Q: The target is an RNA-binding S4 domain-containing protein from Micrococcales, possibly just one domain of it: MSNDASSPHLSIRDDMIRLGQLLKLASLAEDGVEAKALIDNGLVRVNGEIEERRGRQVHPGDTVSVNGVTLRIVRG

The starting binder is an antibody Fv: VH: EVQLVQSGAEVKKPGASVKVSCKASGYIFTFFSMHWVRQAPGQGLEWIGGINPKIGWTIYRRKFQGRVTMTADTSTSTVYMELSSLRSEDTAVYYCARFGLVALAYWGQGTLVTVSS VL: DVQVTQSPSSLSASVGDRVTITCRSSQSLLESNGGSFLSWYLHKPGKAPQLLIYEVSNRASGVPDRFSGSGSGTDFTLTISSLQPEDFATYYCMQLHDNILTFGQGTKVEIK

The two are predicted to dock like this:
């Protein structure tokens, strides 16, 4: 899937999602083991800063960068 | 030990297509995006686009939209860039480069594509 | 689209000189954390480009400490404190914004 010049968006149903679940929701990780591997290897940033916790709370308005893609989180 | 090995040089006529490959090794292929950058003779570096090999997301520089297609084969850890409707201005060295979150740290050796009548 | 302009386009210098190259973005590159996704590359004919600096000021692995980067917002600088024979090359800045990578036009550093 090719994208426009704007960052892709990920819609969430609630006002928060935990980072590990977000990676799975976006299909950027197959399961929790892969999500942990991405995070532990310093490959995930939230709002531009490396995040080391799978439980990091992510809210609408935040950005998450992983696998060379930056996603904007929005409320669905 | 990260290595990116590209396919060999190509000579093409205007109007043809070219498909360049980039085989990656030494890292978890789906953890990083792969990007393509070219340099025409006497010109600077020009980003063409990139692909997220985990889910196949692509993004292309606007001037190449409609002429470029990038694909990834996770079973062979290989990324492909196909550029169609070639013109003489497309003569360049084409590089693949692994993009993490912030920069292009690892580069392939380059593939010369020559477009001439 | 964001545009990135380097200055100068070329310069002549001698071994031992201090060299400064600037990079200006048409839009601010500040992230919400105050950082910027701006990197610098060295490129010699016949070789692949080499990452020197990432995120404005961090040296990539193996890059000598004579290379330093600074700046914020729209204005960024690469400094080579004492030019060495292997440093004669073309230098590029590159910015990442909204998943788009944009290179500056390059600065050729030539031997005087």
């Amino acid at each position: 899937m090719s994208n426009d010049a704007s960052s892709p968006h990920l819609s969430i149903r609630d006002d928060m999602i935990r980072l590990g679940q977000l990676l799975k929701l976006a299909s950027l990780a197959e399961d929790g083991v892969e999500a942990k591997a991405l995070i532990d290897n310093g490959l995930v940033r939230v709002n531009g800063e490396i995040e080391e916790r799978r439980g990091r709370q992510v809210h609408p308005g935040d950005t998450v960068s992983v696998n060379g893609v930056t996603l904007r989180i929005v409320r669905g | 030990e990260v290595q990116l090995v590209q396919s060999g040089a190509e000579v093409k006529k205007p109007g043809a297509s070219v498909k360049v490959s980039c085989k990656a090794s030494g890292y978890i292929f789906t953890f990083f995006s792969m990007h393509w950058v070219r340099q025409a003779p006497g010109q600077g570096l020009e980003w063409i686009g990139g692909i997220n090999p985990k889910i196949g997301w692509t993004i292309y520089r606007r001037k190449f939209q409609g002429r470029v297609t990038m694909t990834a084969d996770t079973s062979t850890s290989t990324v492909y860039m196909e550029l169609s409707s070639l013109r003489s201005e497309d003569t360049a060295v084409y590089y693949c480069a692994r993009f993490g979150l912030v920069a292009l740290a690892y580069w392939g050796q380059g593939t010369l594509v020559t477009v001439s009548s | 689209d964001v545009q990135v302009t380097q200055s100068p386009s070329s310069l002549s210098a001698s071994v031992g000189d201090r060299v400064t190259i600037t990079c200006r973005s048409s839009q601010s590159l500040l992230e919400s954390n105050g950082g910027s996704f701006l990197s610098w590359y060295l490129h010699k004919p016949g070789k692949a480009p080499q990452l020197l600096i990432y995120e404005v000021s961090n040296r990539a692995s193996g890059v000598p400490d004579r290379f330093s980067g600074s700046g914020s917002g729209t204005d960024f600088t690469l400094t080579i404190s004492s030019l060495q024979p292997e440093d004669f090359a073309t230098y590029y800045c590159m910015q990442l914004h909204d998943n788009i990578l944009t290179f500056g036009q390059g600065t050729k550093v030539e031997i005087k």

How does it sit on the target?

A: Every structure and binding outcome here is computed, with no measurements behind it. HC and LC mark the binder's heavy and light chains, and numbering is sequential along each chain.

HC F31 rests on a helical patch around target A37 and L38, HC W57 lies against target P8 and V69, and several HC residues surround the target loop at N67 and G68. Salt bridges join HC K54 to target E30 and E34, LC E55 to target R45, and LC D98 to target R72.

Q: HC F31, in CDR-H1, contacts target E34, A37, L38 and L43, and its backbone hydrogen-bonds to target N67. Does HC F31D strengthen the binder's hold?

A: No, predicted binding gets much weaker. The variant has no reliable pose, but a short, charged side chain probably suits this largely nonpolar patch poorly.

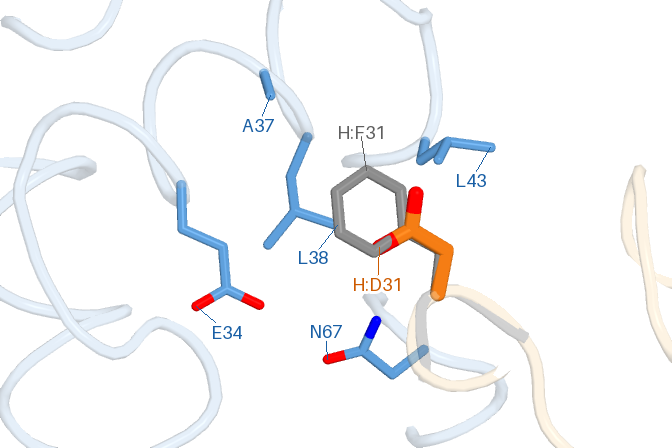
HC F31D overlaid on the template's pose near target E34, A37, L38 and L43, with the old side chain gray, the new one orange and target residues blue. Each close-up shows one of several predicted models, with close polar atoms joined by dashes; the text follows the consensus of the predictions, so the two can differ.

Q: HC S33, in the same loop, only grazes target N67 and G68. I'm tempted to drop HC S33M from the panel. Would I miss a better binder?

A: No, drop it; predicted binding declines. Its placement is uncertain, though there may be little room for methionine beside this target loop.

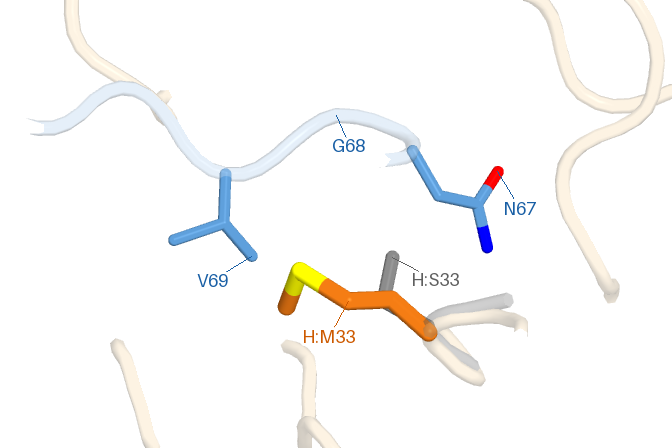
HC S33M beside target N67, G68 and V69.

Q: HC W57, in CDR-H2, covers target P8 and V69. Could HC W57Y cost some grip?

A: No, the modelled grip stays about as before, and the template keeps tryptophan. Tyrosine preserves both contacts and hydrogen-bonds to the target A5 backbone, while HC L101 loses contact with target V44, S65 and V66. The gain and losses may cancel.

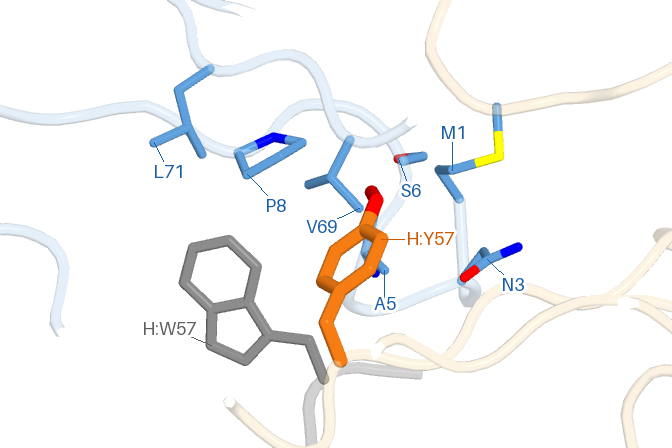
HC W57Y with target A5, P8 and V69.

Q: Back at HC F31, on the patch around target L38 and L43, does HC F31Y make the binder stickier?

A: No, it is predicted to be less sticky. No dependable pose shows why; the added hydroxyl may be awkward to accommodate at the ring's tip.

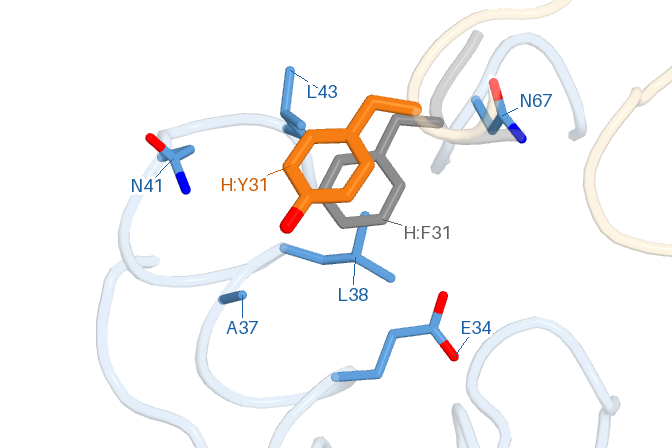
HC F31Y among target E34, A37, L38, N41 and L43.

Q: LC D98, in CDR-L3, hydrogen-bonds to target S7 and pairs with target R72. Is the LC D98E variant worth synthesizing for tighter binding?

A: Probably not; computed binding looks unchanged, so the template stands. Glutamate makes no lasting contact, HC N52 loses its bond to target N67, and HC K54 stops packing against target E30. Those interactions may contribute little overall.

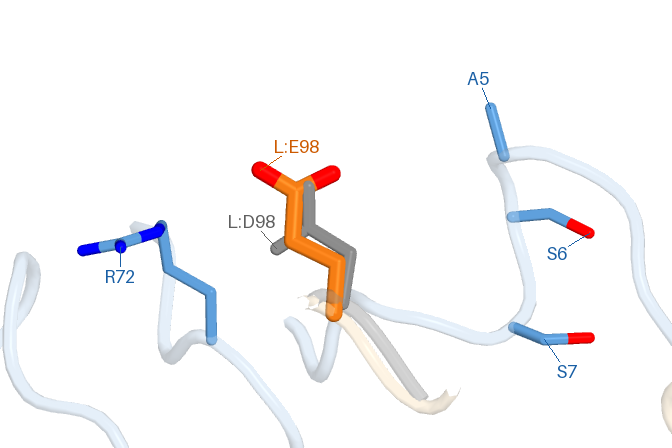
LC D98E near target S6, S7 and R72.

Q: Does HC W57R, replacing the ring over target P8 and V69, strengthen the hold?

A: No, binding is expected to weaken sharply, and no pose can be trusted. Since tyrosine is tolerated, this nonpolar surface probably prefers an aromatic ring to a flexible, charged chain.

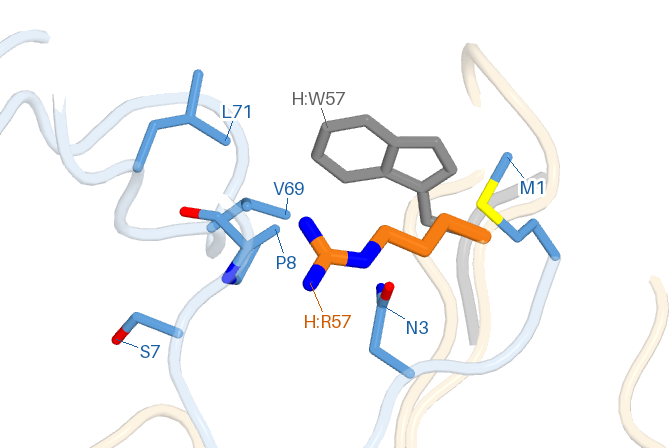
HC W57R overlaid on the template's pose near target P8, V69 and L71.

Q: HC T30, in CDR-H1, bonds to target N67 through its backbone. Would dropping HC T30Q mean missing a better binder?

A: No, leave it out; modelled binding declines. With the pose unresolved, contacts cannot explain this, although branched threonine may help shape the loop.

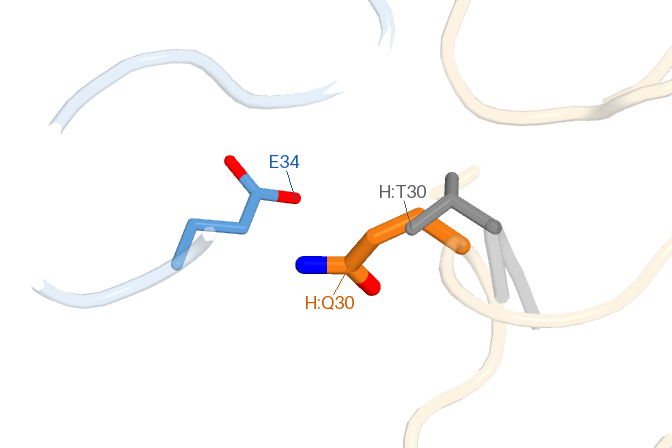
HC T30Q near target E34.

Q: HC N52, in CDR-H2, hydrogen-bonds to the target N67 backbone and touches target V69. Could HC N52H loosen the grip?

A: No, the predicted grip is about the same, and the replacement is not kept. Histidine retains only the target V69 contact. HC T30 loses its bond and HC L101 some packing, but HC F32 and F99 settle against target N67, perhaps compensating.

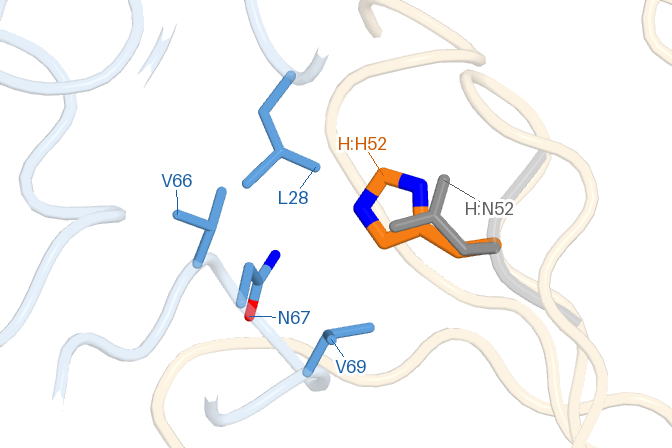
HC N52H with target L28, V66, N67 and V69.

Q: LC E55, in CDR-L2, forms a salt bridge with target R45. Does LC E55K make the binder stickier?

A: No, less sticky by prediction. The geometry is uncertain, but reversing the charge likely turns attraction into repulsion.

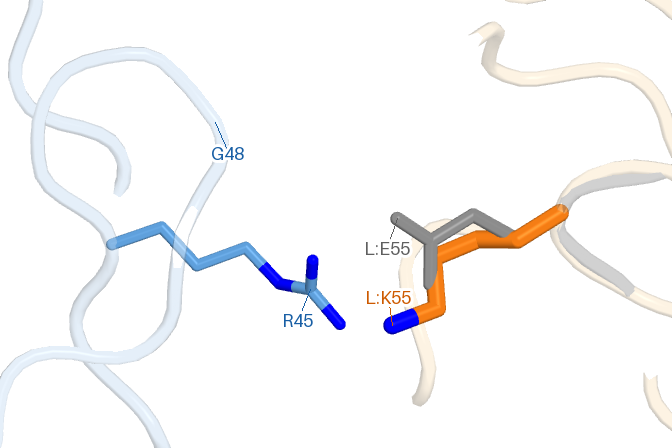
LC E55K overlaid on the template's pose near target R45 and G48.

Q: HC V102, in CDR-H3, just brushes target R45. Is HC V102Q worth making if I want tighter binding?

A: Yes, likely worth it: predicted binding improves, and this variant becomes the template. Glutamine lies against target R45, probably helped by its longer reach. HC S33 and T58 gain hydrogen bonds to target N67 and S2, respectively, and LC N99 gains packing against target T70. HC N52 loses its bond and HC L101 some packing, so the benefit may involve a broader resettling.

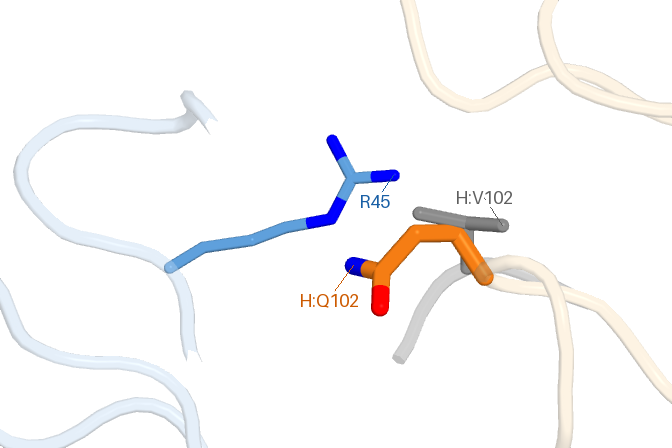
HC V102Q beside target R45.

Q: LC N99, in CDR-L3, now both touches target T70 and hydrogen-bonds to its backbone. Does LC N99L strengthen the hold?

A: No, computed binding is far weaker, with no well-defined pose. Leucine is similar in size but lacks the amide, which suggests the hydrogen bond matters.

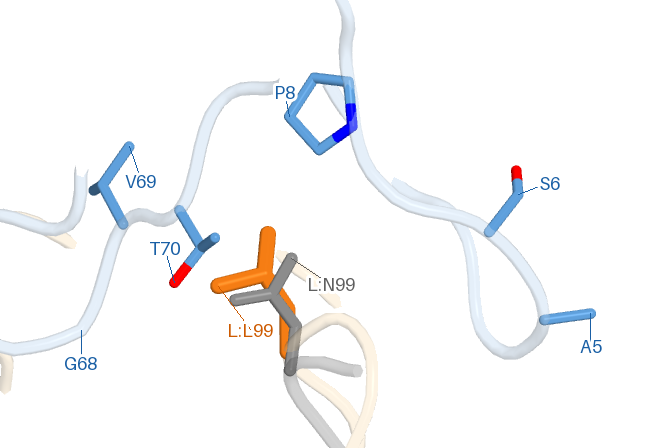
LC N99L near target S6, P8, V69 and T70.

Q: HC K54, in CDR-H2, lies against target L28 and E30 and forms salt bridges with target E30 and E34. If I drop HC K54R, do I miss an improvement?

A: No, drop it; expected binding declines. Arginine keeps target L28 and E34 but loses E30, so lysine may fit better between the two acids. Elsewhere, a hydrogen bond from HC W57 to target N3 appears, and the one from HC T58 to target S2 disappears.

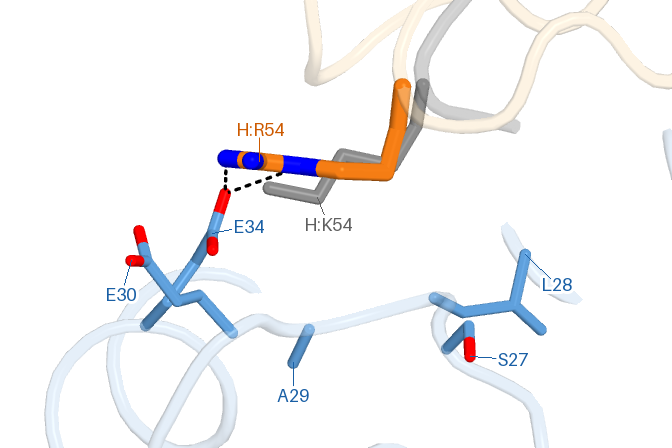
HC K54R with target L28, E30 and E34.

Q: LC N33, in CDR-L1, hydrogen-bonds to the target G48 backbone and touches target E49. Could LC N33K cost the binder some grip?

A: No, the predicted grip tightens, and it joins HC V102Q in the template. Lysine lies along target N47, hydrogen-bonds to the target G61 backbone and forms a salt bridge with target D62, while its own backbone bonds to target G48 and T63. Its length and positive charge probably let it use an acid that asparagine does not reach. LC D98 also regains its starting salt bridge with target R72, though HC T58 and LC S32 each lose a hydrogen bond.

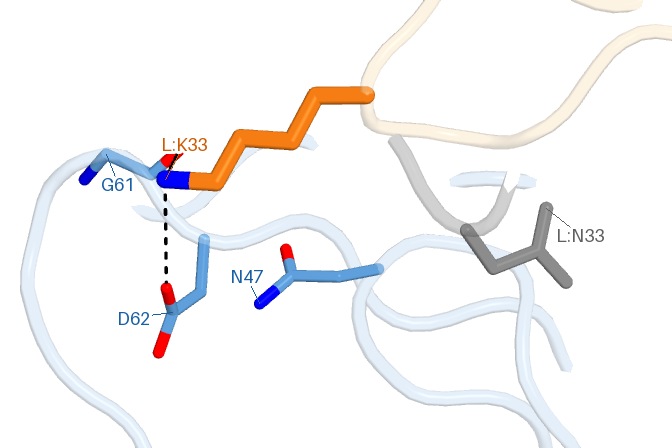
LC N33K near target N47, G61 and D62, with the earlier binder overlaid on the variant's pose.

Q: In this template, HC F31 rests on target A37, L38 and L43. Does HC F31W make the binder stickier?

A: Yes, stickier as modelled, and the template takes it on. Tryptophan keeps those contacts, reaches target N41 and hydrogen-bonds to target E34, although HC T30 and S33 each lose a bond to target N67. The indole probably combines broader coverage with a donor placed where tyrosine's hydroxyl cannot sit, though the tyrosine variant comes from an earlier template.

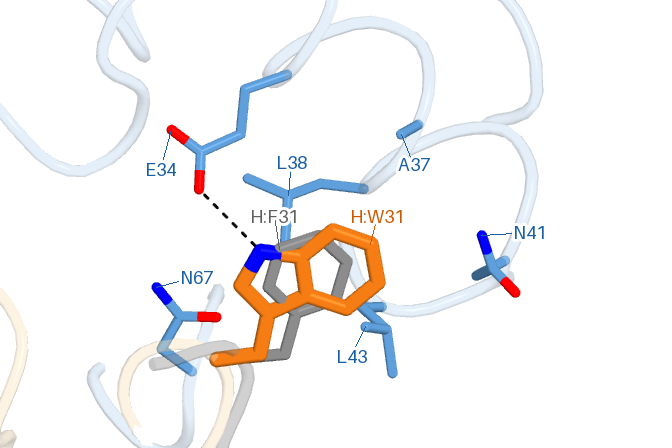
HC F31W among target E34, A37, L38, N41 and L43.

Q: LC N99 now bonds to the backbones of target S6 and T70 and still packs against the latter. Is LC N99M worth synthesizing?

A: No, it is predicted to bind far worse. Its pose is unsettled, but methionine, like leucine, presumably cannot replace the amide's hydrogen bonds.

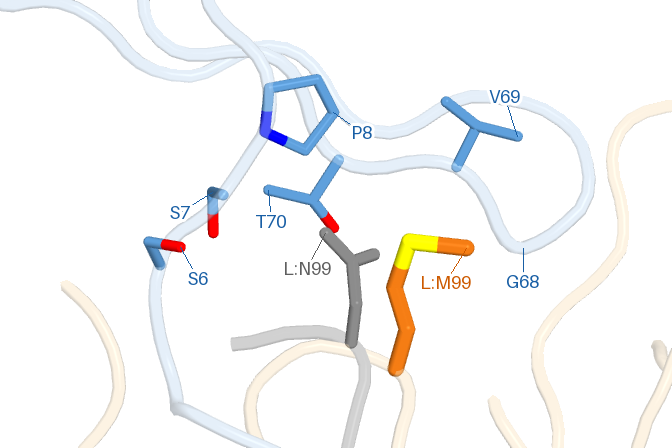
LC N99M near target S6, S7, P8 and T70.

Q: HC S33 now shares a backbone-to-backbone hydrogen bond with target N67. Does HC S33Y strengthen the hold?

A: No, modelled binding gets much weaker. That bond goes, and tyrosine contacts target V69 while HC N52 and W57 lose it. A few contacts form elsewhere, but the ring seems to displace its neighbors. Together with methionine's result, this suggests a cramped position.

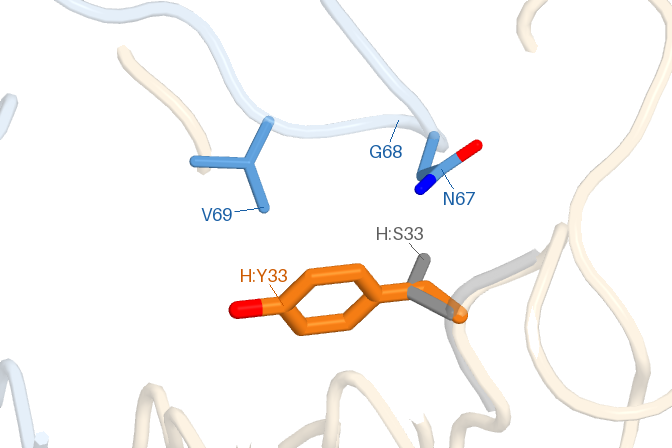
HC S33Y beside target N67, G68 and V69.

Q: Which design comes out best overall?

A: The one carrying HC F31W + HC V102Q + LC N33K. It has a confidently modelled interface and is predicted to bind far better than the start: VH: EVQLVQSGAEVKKPGASVKVSCKASGYIFTWFSMHWVRQAPGQGLEWIGGINPKIGWTIYRRKFQGRVTMTADTSTSTVYMELSSLRSEDTAVYYCARFGLQALAYWGQGTLVTVSS VL: DVQVTQSPSSLSASVGDRVTITCRSSQSLLESKGGSFLSWYLHKPGKAPQLLIYEVSNRASGVPDRFSGSGSGTDFTLTISSLQPEDFATYYCMQLHDNILTFGQGTKVEIK

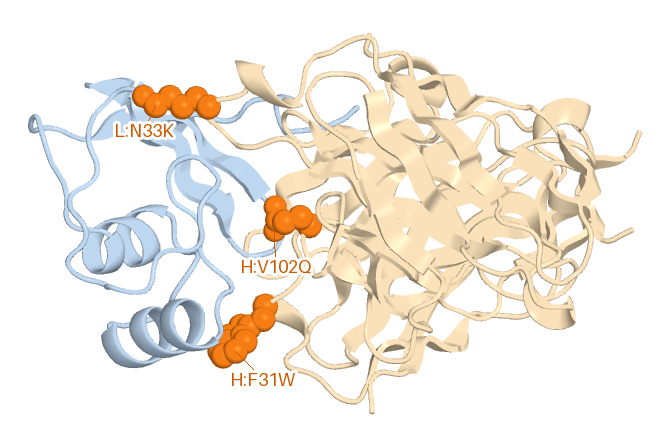
The whole final complex, with the target pale blue, the binder pale orange and the side chains that differ from the start as orange spheres.

Q: What does this target want from a binder?

A: The predictions favor aromatic rings on two patches: tryptophan at HC 31, covering target A37, L38 and L43 while bonding to E34, and tryptophan or tyrosine at HC 57, over target P8 and V69.

They also favor complementary charges: lysine at HC 54 between target E30 and E34, lysine at LC 33 by target D62, and glutamate at LC 55 facing target R45, with glutamine at HC 102 alongside. Asparagine at LC 99 supplies hydrogen bonds to the target backbone, and a small serine suits HC 33. Histidine at HC 52 and glutamate at LC 98 make little predicted difference.

They disfavor bulk at HC 33, nonpolar replacements at LC 99, aspartate or tyrosine at HC 31, arginine at HC 54 or HC 57, glutamine at HC 30 and a reversed charge at LC 55.